A leucine at the start of a helix formed the hydrophobic centre of the site on this bacterial nucleotidyltransferase, with charged side chains and a loop nearby. The binder was an antibody Fv. Every structure and effect described here was computed, and none was confirmed by experiment.

Target sequence: MERIPVDRLVEICRAHGTKSVALFGSVVRGDAGPDSDIDVLVEFGRPVGLLALVRLERELSEAMGRDVDLLTSDAISPHLRDEILRSRQVVYEATG

Starting Fv: VH: DVQLQESGPGLVKPSQSLSLTCSVTGYSITSDFLWNWIRQFPGNKLEWMGYIFEEDTTRYNPSLKNRVSITRDTSKNQFFLKLNSVTAEDTARYYCTRLDDTSSYWGQGTLVTVSA VL: DIVMTQSQKFMSTSVGDRVSITCKASQNISTHLAWYQQKPGQSPKLLIYSASNRATGVPDRFTGSGSGTDFTLTINNMKSEDLADYFCQQNSQKDSTFGAGTKLELK

Structure prediction before any mutation:
């Protein structure tokens, strides 16, 4: 199973002002192939717009050498929200 | 000052492709901003069509059913819209834009009419 | 597909009034909401980003509020140069949709 350099992923996310980072999807379930997208869920500590999301997603993809699909927890489709939140692996969460 | 200007044919026949150019001055399109196409229909409704980003990364409005493509020529500091298989419903004013999170820059828009 | 509804197409107002323009999203979009102003013959101009933050150069008489599904643009002390069309836009899922717009007119 391919390992994700989680420390580097978290470092980049923190530099962009995130307060929590989680992985989900096939990478967490263990059925990811080497070219599978990395599904990442973040919460920002401040309001951000579309450009900030796209910049973080691209920087993560470059650092991981694979496509990263970046979502925010509040923007998840309601139909999938419970499944994603139940199955996610939190890799960083700021304390208070 | 960043300035954007749309250009292209103002009249397109149904079933053909609409092709527009956005010429940018005052800033490089190779920067890591979102370079968008947005159209405004008769009756003022706005529709985001898509953007091009660094390393030619693109994202498109799924309602356009893969009819849209956005490309760029960095040597001319231009980016382009192509919309295939047009109908009269594609008649609109087409804007190119640079969006960042705290401001926006828009061209004046160019009217494209789709008519036989 | 996220539908943005601006229930009032036209609003009549007077100089000096406080005006509130509403926008409703068909699903939770958190604070991923922008407001644009478009004056006759001009391109749209960004007013508010992330639901409540004024864009560069926007007067403080413009305020945005709301989160989730219900959003409001408020203009305090309405001025004649504020007569325009106003559009909300969501960008929560890395695509974008706009409301149909609200035209602000003099009584």
């Amino acid at each position: 199973m391919e390992r994700i350099p989680v420390d580097r992923l978290v470092e980049i996310c923190r530099a962009h002002g995130t307060k929590s980072v989680a992985l989900f999807g096939s990478v967490v379930r263990g059925d990811a192939g080497p070219d599978s997208d990395i599904d990442v869920l973040v919460e920002f500590g401040r309001p951000v717009g579309l450009l900030a999301l796209v910049r973080l997603e691209r920087e993560l993809s470059e650092a991981m050498g694979r496509d990263v699909d970046l979502l925010t927890s509040d923007a998840i489709s309601p139909h999938l929200r419970d499944e994603i939140l139940r199955s996610r692996q939190v890799v960083y969460e700021a304390t208070g | 000052d960043v300035q954007l200007q749309e250009s292209g044919p103002g009249l397109v026949k149904p079933s053909q492709s609409l092709s527009l150019t956005c010429s940018v001055t005052g800033y490089s399109i190779t920067s890591d901003f979102l370079w968008n196409w947005i159209r405004q229909f008769p009756g003022n409704k706005l529709e985001w069509m898509g953007y091009i980003f660094e390393e030619d990364t693109t994202r498109y409005n799924p309602s356009l059913k893969n009819r849209v493509s956005i490309t760029r020529d960095t040597s001319k500091n231009q980016f382009f819209l192509k919309l295939n298989s047009v109908t009269a419903e594609d008649t609109a004013r087409y804007y190119c834009t640079r969006l960042d999170d705290t401001s926006s820059y828009w061209g004046q828009g160019t009217l494209v009419t789709v008519s036989a | 597909d996220i539908v943005m509804t601006q229930s009032q197409k036209f609003m009549s107002t007077s100089v000096g009034d406080r005006v509130s323009i509403t926008c409703k999203a068909s699903q939770n979009i958190s604070t991923h909401l922008a407001w644009y102003q478009q004056k006759p013959g001009q391109s749209p101009k960004l007013l508010i980003y992330s639901a409540s933050n004024r864009a560069t150069g926007v007067p403080d008489r413009f305020t945005g509020s709301g989160s989730g599904t219900d959003f409001t643009l408020t203009i305090n002390n309405m001025k004649s140069e504020d007569l325009a069309d106003y559009f909300c836009q969501q960008n929560s899922q890395k695509d974008s949709t706009f409301g149909a717009g609200t035209k602000l007119e003099l009584k």

Numbering is sequential along each chain. Antibody residues are marked heavy or light, and all others belong to the target. Initially, the heavy chain lay along the helix from Leu50 to Arg58, while the light chain reached Leu50, Glu57, Asp69 and the stretch from Asp74 to Pro78.

With light p.Ser92Ala, the binder was predicted to hold the target more firmly. This CDR-L3 residue only grazed the target before and after. However, light His32 and Gln93 now packed against Asp74 and Ala75, respectively, although some polar contacts elsewhere were lost. Removing the hydroxyl may have let these neighbours settle. The candidate became the current lead.

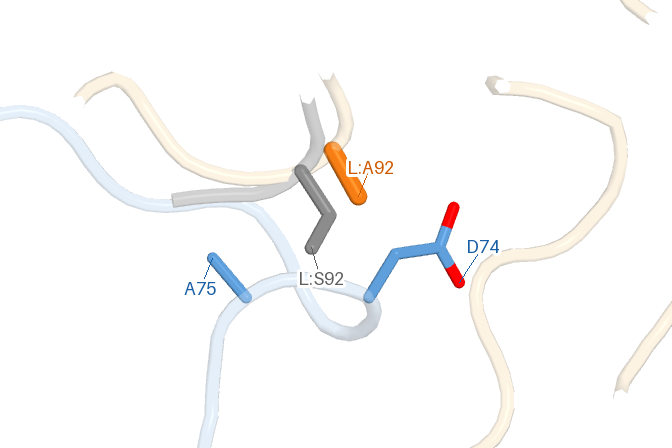
Light p.Ser92Ala beside Asp74 and Ala75, with the old side chain gray, the new one orange and target residues blue. Here and below, any dashes link polar atoms that lie close in one sampled model; the description keeps to bonds found in a majority of the models.

Under heavy p.Phe33Asp + heavy p.Glu55Gly + light p.Ala92Asp, predicted binding was worse. Heavy position 33 stopped packing on Leu51, heavy Gly55 made no lasting contact, and light Gln27 lost its hydrogen bonds to the target backbone. Light Asp92 also brought negative charge near Asp74. Any of the mutations could have contributed, and none was kept.

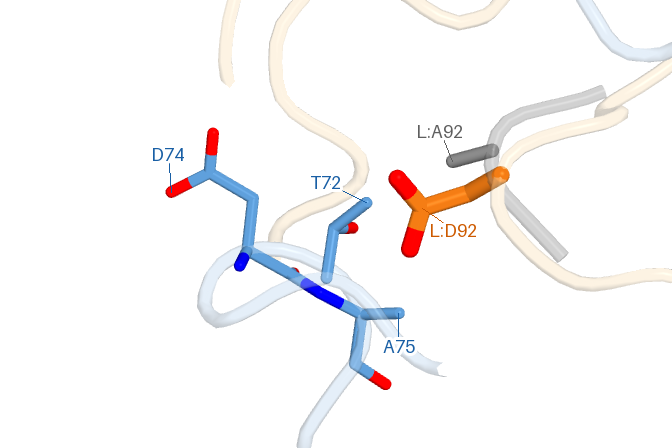
Light p.Ala92Asp with Thr72, Asp74 and Ala75.

The heavy p.Glu55Asp + heavy p.Thr57Ser + light p.His32Asn variant showed improved binding in the prediction. Both CDR-H2 positions had only brushed Arg58; now heavy Asp55 formed a salt bridge with it and heavy Ser57 a hydrogen bond. Light Asn32 kept the histidine's hydrogen bond to Asp74 but lost that to the Val48 backbone. Short polar groups plausibly fitted Arg58 well, though no mutation was isolated. This became the current lead.

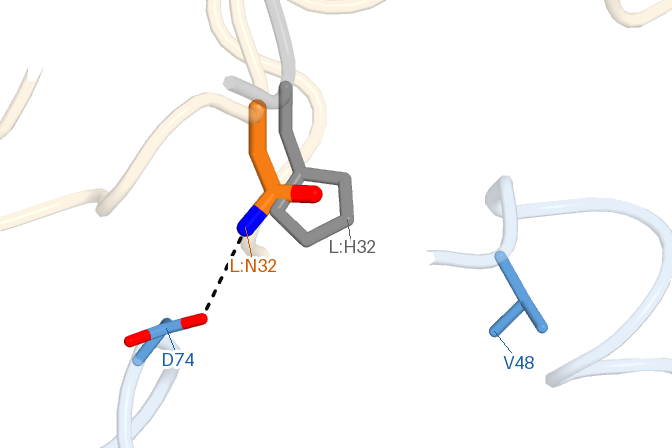
Light p.His32Asn with Val48 and Asp74.

Carrying heavy p.Asp32Glu, the modelled complex appeared about as stable as the current lead. The longer acid in CDR-H1 preserved the packing, backbone hydrogen bond and salt bridge with Arg55, whose flexibility probably accommodated either length. The aspartate stayed.

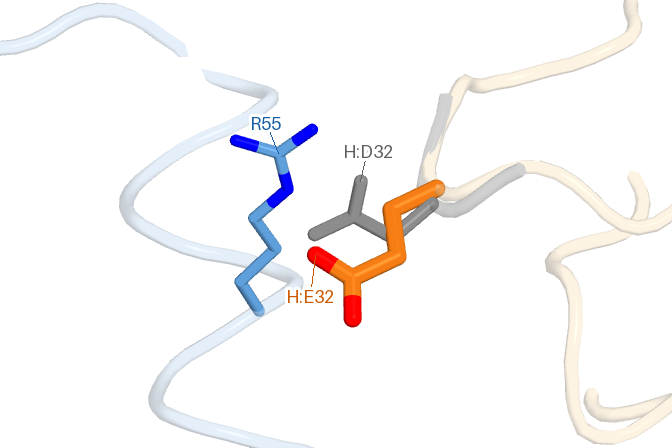
Heavy p.Asp32Glu beside Arg55.

The predicted effect of light p.Ala92Asn was to weaken binding. Alanine had packed on Asp74, whereas asparagine hydrogen-bonded to its backbone and packed on Ala75. Light Gln27 meanwhile lost its bonds to the Asp74 and Ile76 backbone, as it had alongside light Asp92. A larger polar group here seemed to disturb its neighbours, and alanine was retained.

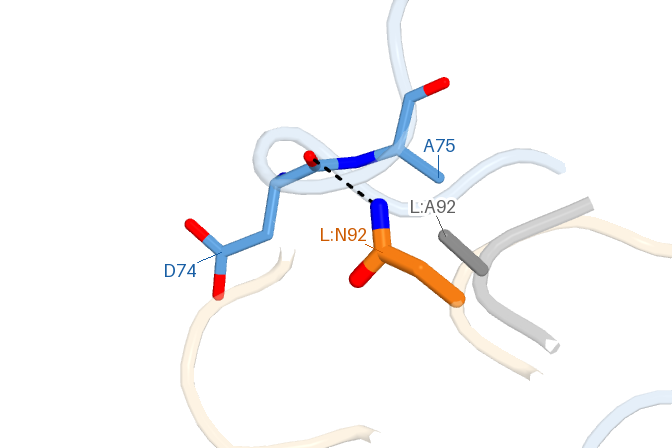
Light p.Ala92Asn with Asp74 and Ala75.

With heavy p.Asp32Asn, the binder was expected to hold the target about as firmly. A neutral hydrogen bond to Arg55 replaced the salt bridge, while the packing and backbone bond survived. Negative charge therefore seemed dispensable here. The current lead was unchanged.

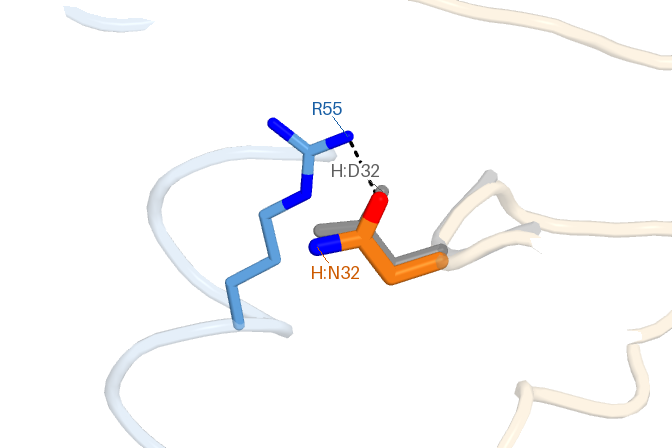
Heavy p.Asp32Asn beside Arg55.

Under heavy p.Phe53Tyr + heavy p.Glu54Lys + heavy p.Arg59Ser, computed binding was essentially unaffected. Within CDR-H2, the tyrosine ring packed on Val54, Arg55 and Arg58 as phenylalanine had. Heavy position 54 made no persistent contact with either charge, and heavy Ser59 gave up only a glancing approach to Asp69. The set was not adopted.

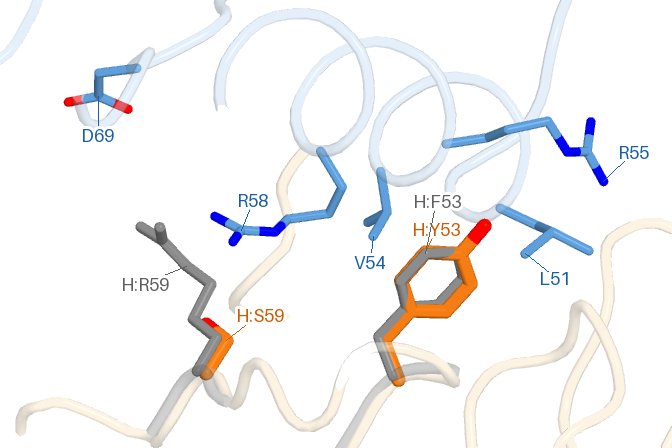
Heavy p.Phe53Tyr + heavy p.Arg59Ser with Leu51, Val54, Arg55, Arg58 and Asp69.

The heavy p.Tyr51Trp variant showed reduced binding in the model. Both rings packed on Val54, but with tryptophan, heavy Ser57 lost its hold on Arg58 and light Lys94 shifted its packing from Val54 to Leu50. The larger ring may have crowded its neighbours, and tyrosine remained.

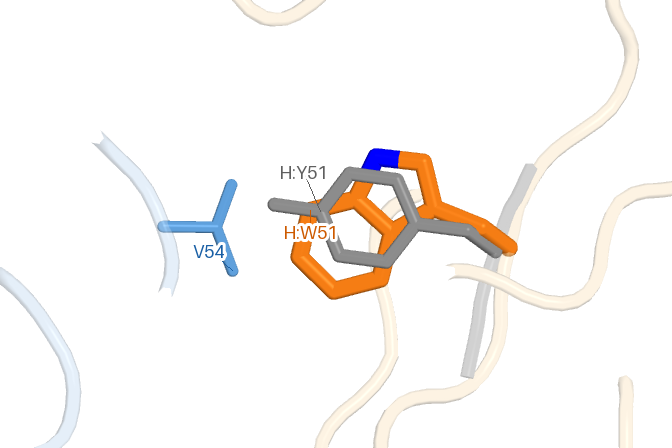
Heavy p.Tyr51Trp against Val54.

Carrying heavy p.Glu54Lys + light p.Ser30Asn + light p.Asn91Leu, the predicted complex appeared more stable than the current lead. Light Asn30 packed on and hydrogen-bonded to Asp74, which serine had merely skimmed. Light Leu91 offered Leu50 a hydrophobic partner in place of an amide, while heavy Lys54 stayed clear of the target. The light-chain mutations were the likelier contributors, but were not separated. All three entered the current lead.

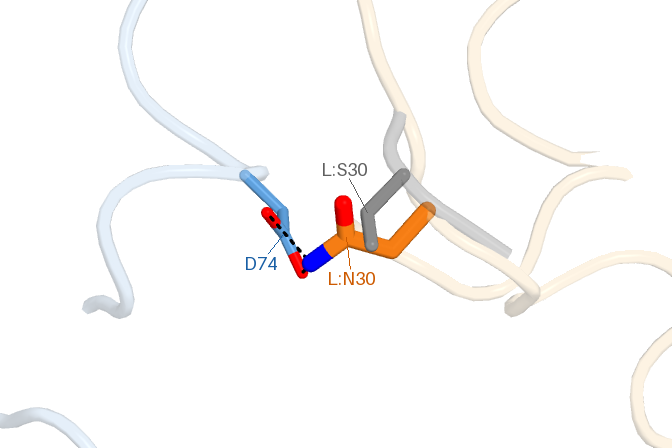
Light p.Ser30Asn beside Asp74.

What heavy p.Ser57Leu did to predicted binding was weaken it. Leucine still packed on Arg58 but could not reproduce the serine's hydrogen bond. Contacts gained elsewhere evidently did not compensate, suggesting that Arg58 favored a small polar partner. Serine was kept.

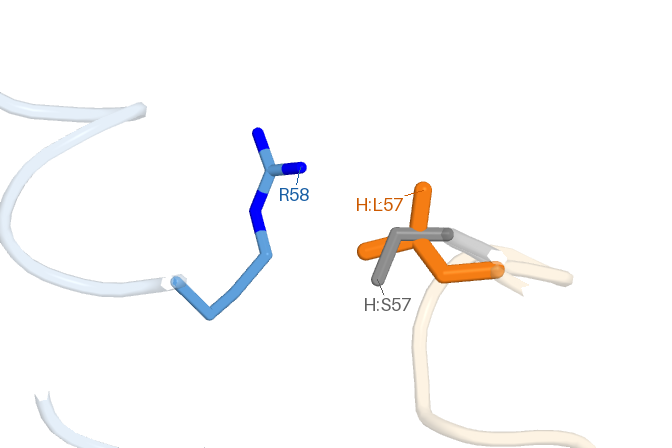
Heavy p.Ser57Leu beside Arg58.

With heavy p.Phe53Tyr + light p.Thr31Asn + light p.Asp95Pro, the modelled binder held the target less firmly. Heavy Tyr53 packed on Val54 and Arg58 but no longer on Leu51 or Arg55. Neither light-chain mutation made substantial contact, yet light Gln93 and Lys94 lost interactions. Since tyrosine had been tolerated in another combination, the adjacent proline may have distorted CDR-L3. The candidate was set aside.

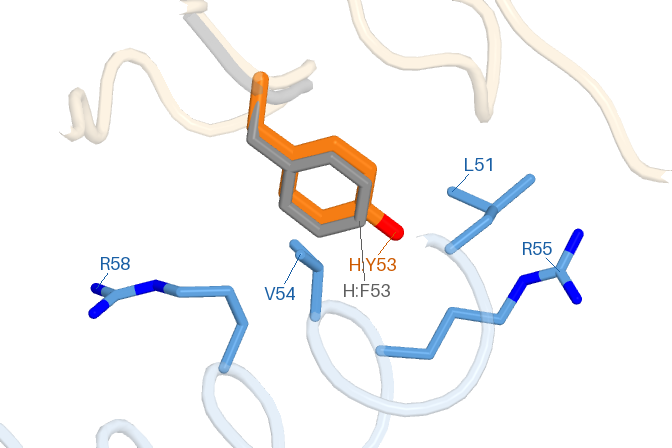
Heavy p.Phe53Tyr with Leu51, Val54, Arg55 and Arg58.

Under heavy p.Leu34Phe, predicted binding was far worse. Like leucine, the CDR-H1 phenylalanine touched Leu50, Leu51 and Val54. However, heavy Tyr51 left Val54, and heavy Asp101 lost its hydrogen bond to the Ala52 backbone. The rigid ring was probably too bulky for this central position, so leucine stayed.

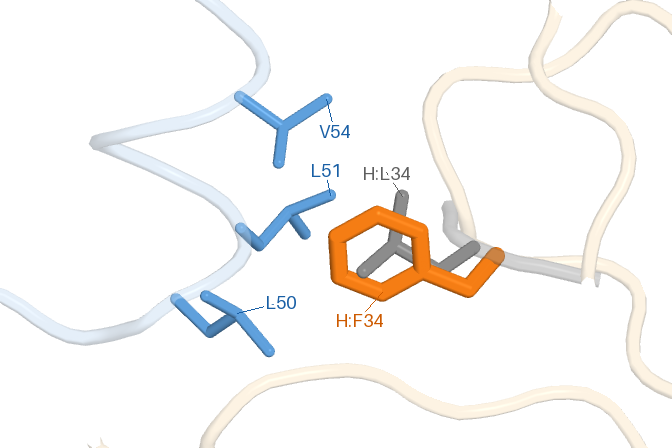
Heavy p.Leu34Phe among Leu50, Leu51 and Val54.

The heavy p.Leu99Met variant showed roughly unchanged binding in the calculation. This CDR-H3 leucine had grazed Leu50 and Leu51, and methionine grazed only Leu51. So marginal a contact apparently accepted either hydrophobic side chain, and the current lead stood.

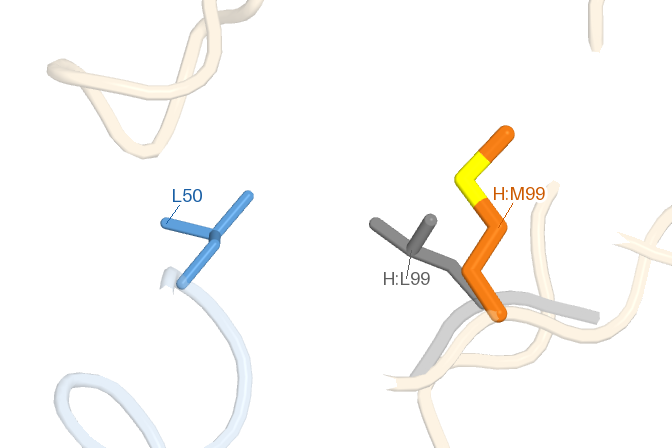
Heavy p.Leu99Met near Leu50.

Carrying heavy p.Arg59Asn, the computed complex appeared less stable than the current lead. A faint contact with Asp69 disappeared, as did the hydrogen bond from light Lys94 to the Leu70 backbone. Serine had been tolerated here in combination, so the lost arginine contact did not readily explain the result. The mutation was dropped.

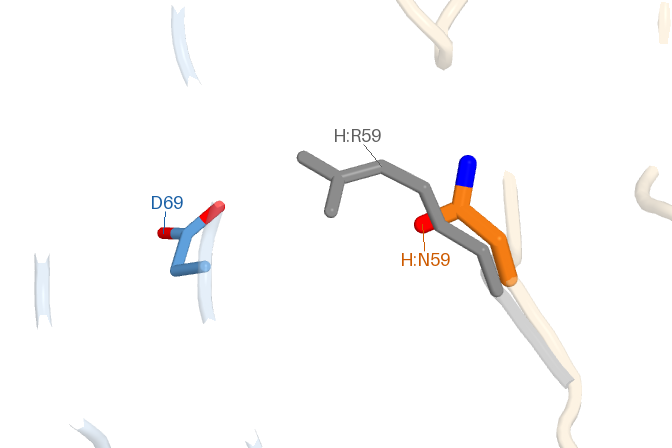
Heavy p.Arg59Asn near Asp69.

The expected effect of heavy p.Asp32Trp + light p.Leu91Met + light p.Gln93Trp was to weaken binding greatly. Heavy Trp32 packed on Arg55 without a salt bridge, and light Met91 still met Leu50. Light Trp93 spread across Leu53, Glu57, Leu70, Leu71 and Ala75, exchanging a backbone hydrogen bond at Ala75 for one at Leu70. Light Lys94 lost its packing on Leu50 and Val54, perhaps displaced by that ring, although the cause was not isolated. None was retained.

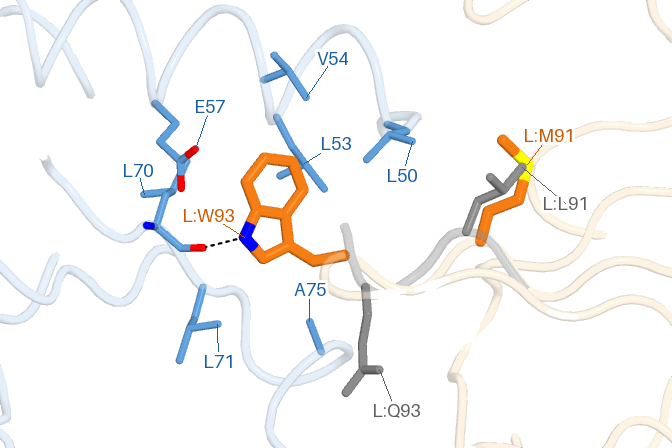
Light p.Gln93Trp + light p.Leu91Met with Leu50, Leu53, Val54, Glu57, Leu70, Leu71 and Ala75.

With heavy p.Asp100Phe + light p.Ile29His + light p.Leu91Val, the binder was predicted to hold the target less firmly. Heavy Phe100 packed on Leu50, where aspartate had only skimmed Leu51. The shorter light Val91 scarcely reached Leu50, and light His29 lost a slight contact with Asp74. The antibody shifted, and heavy Asp101 lost its hydrogen bonds to the Leu50 and Leu51 backbone. That loss plausibly outweighed the new packing, and the current lead stayed.

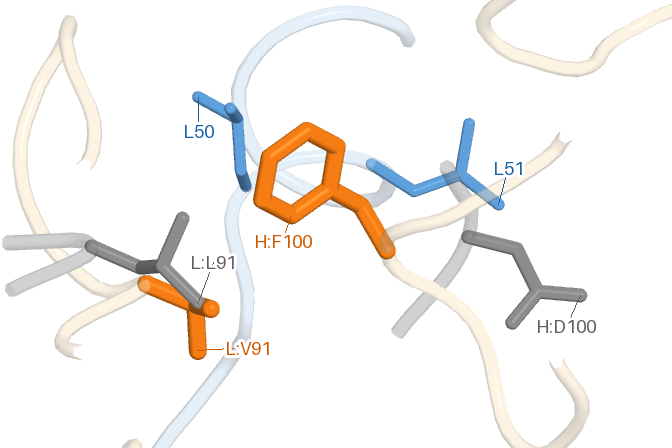
Heavy p.Asp100Phe + light p.Leu91Val with Leu50 and Leu51.

The best design overall thus combined heavy p.Glu54Lys + p.Glu55Asp + p.Thr57Ser with light p.Ser30Asn + p.His32Asn + p.Asn91Leu + p.Ser92Ala. Its interface was confidently modelled, and its predicted binding was far better than at the start.

Final Fv: VH: DVQLQESGPGLVKPSQSLSLTCSVTGYSITSDFLWNWIRQFPGNKLEWMGYIFKDDSTRYNPSLKNRVSITRDTSKNQFFLKLNSVTAEDTARYYCTRLDDTSSYWGQGTLVTVSA VL: DIVMTQSQKFMSTSVGDRVSITCKASQNINTNLAWYQQKPGQSPKLLIYSASNRATGVPDRFTGSGSGTDFTLTINNMKSEDLADYFCQQLAQKDSTFGAGTKLELK

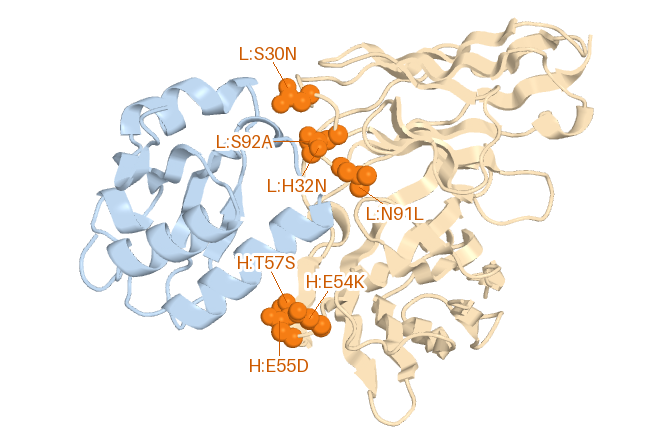
The final complex, with the target pale blue, the binder pale orange and side chains differing from the start as orange spheres.

The predictions favored closely fitted hydrophobic side chains over Leu50, Leu51 and Val54: heavy Leu34, Tyr51 and Phe53, with light Leu91. Heavy Asp101, never itself mutated, accepted backbone hydrogen bonds at the start of that helix, a natural site for an acid. Around this core, the favored designs gave Arg58 short polar partners in heavy Asp55 and Ser57, and gave Asp74 the amides of light Asn30 and Asn32. Arg55 accepted an acid or an amide at heavy position 32. Light Lys94, also never mutated, paired with Glu57 and Asp69, while light Gln27 and Gln93 bonded to the backbone from Asp74 to Ile76, with a small alanine preferred at light position 92.

The predictions argued against larger rings at heavy positions 34 and 51, leucine at heavy 57, asparagine at heavy 59 and polar side chains at light 92. Added bulk was repeatedly disfavored where it came at the expense of neighbouring contacts.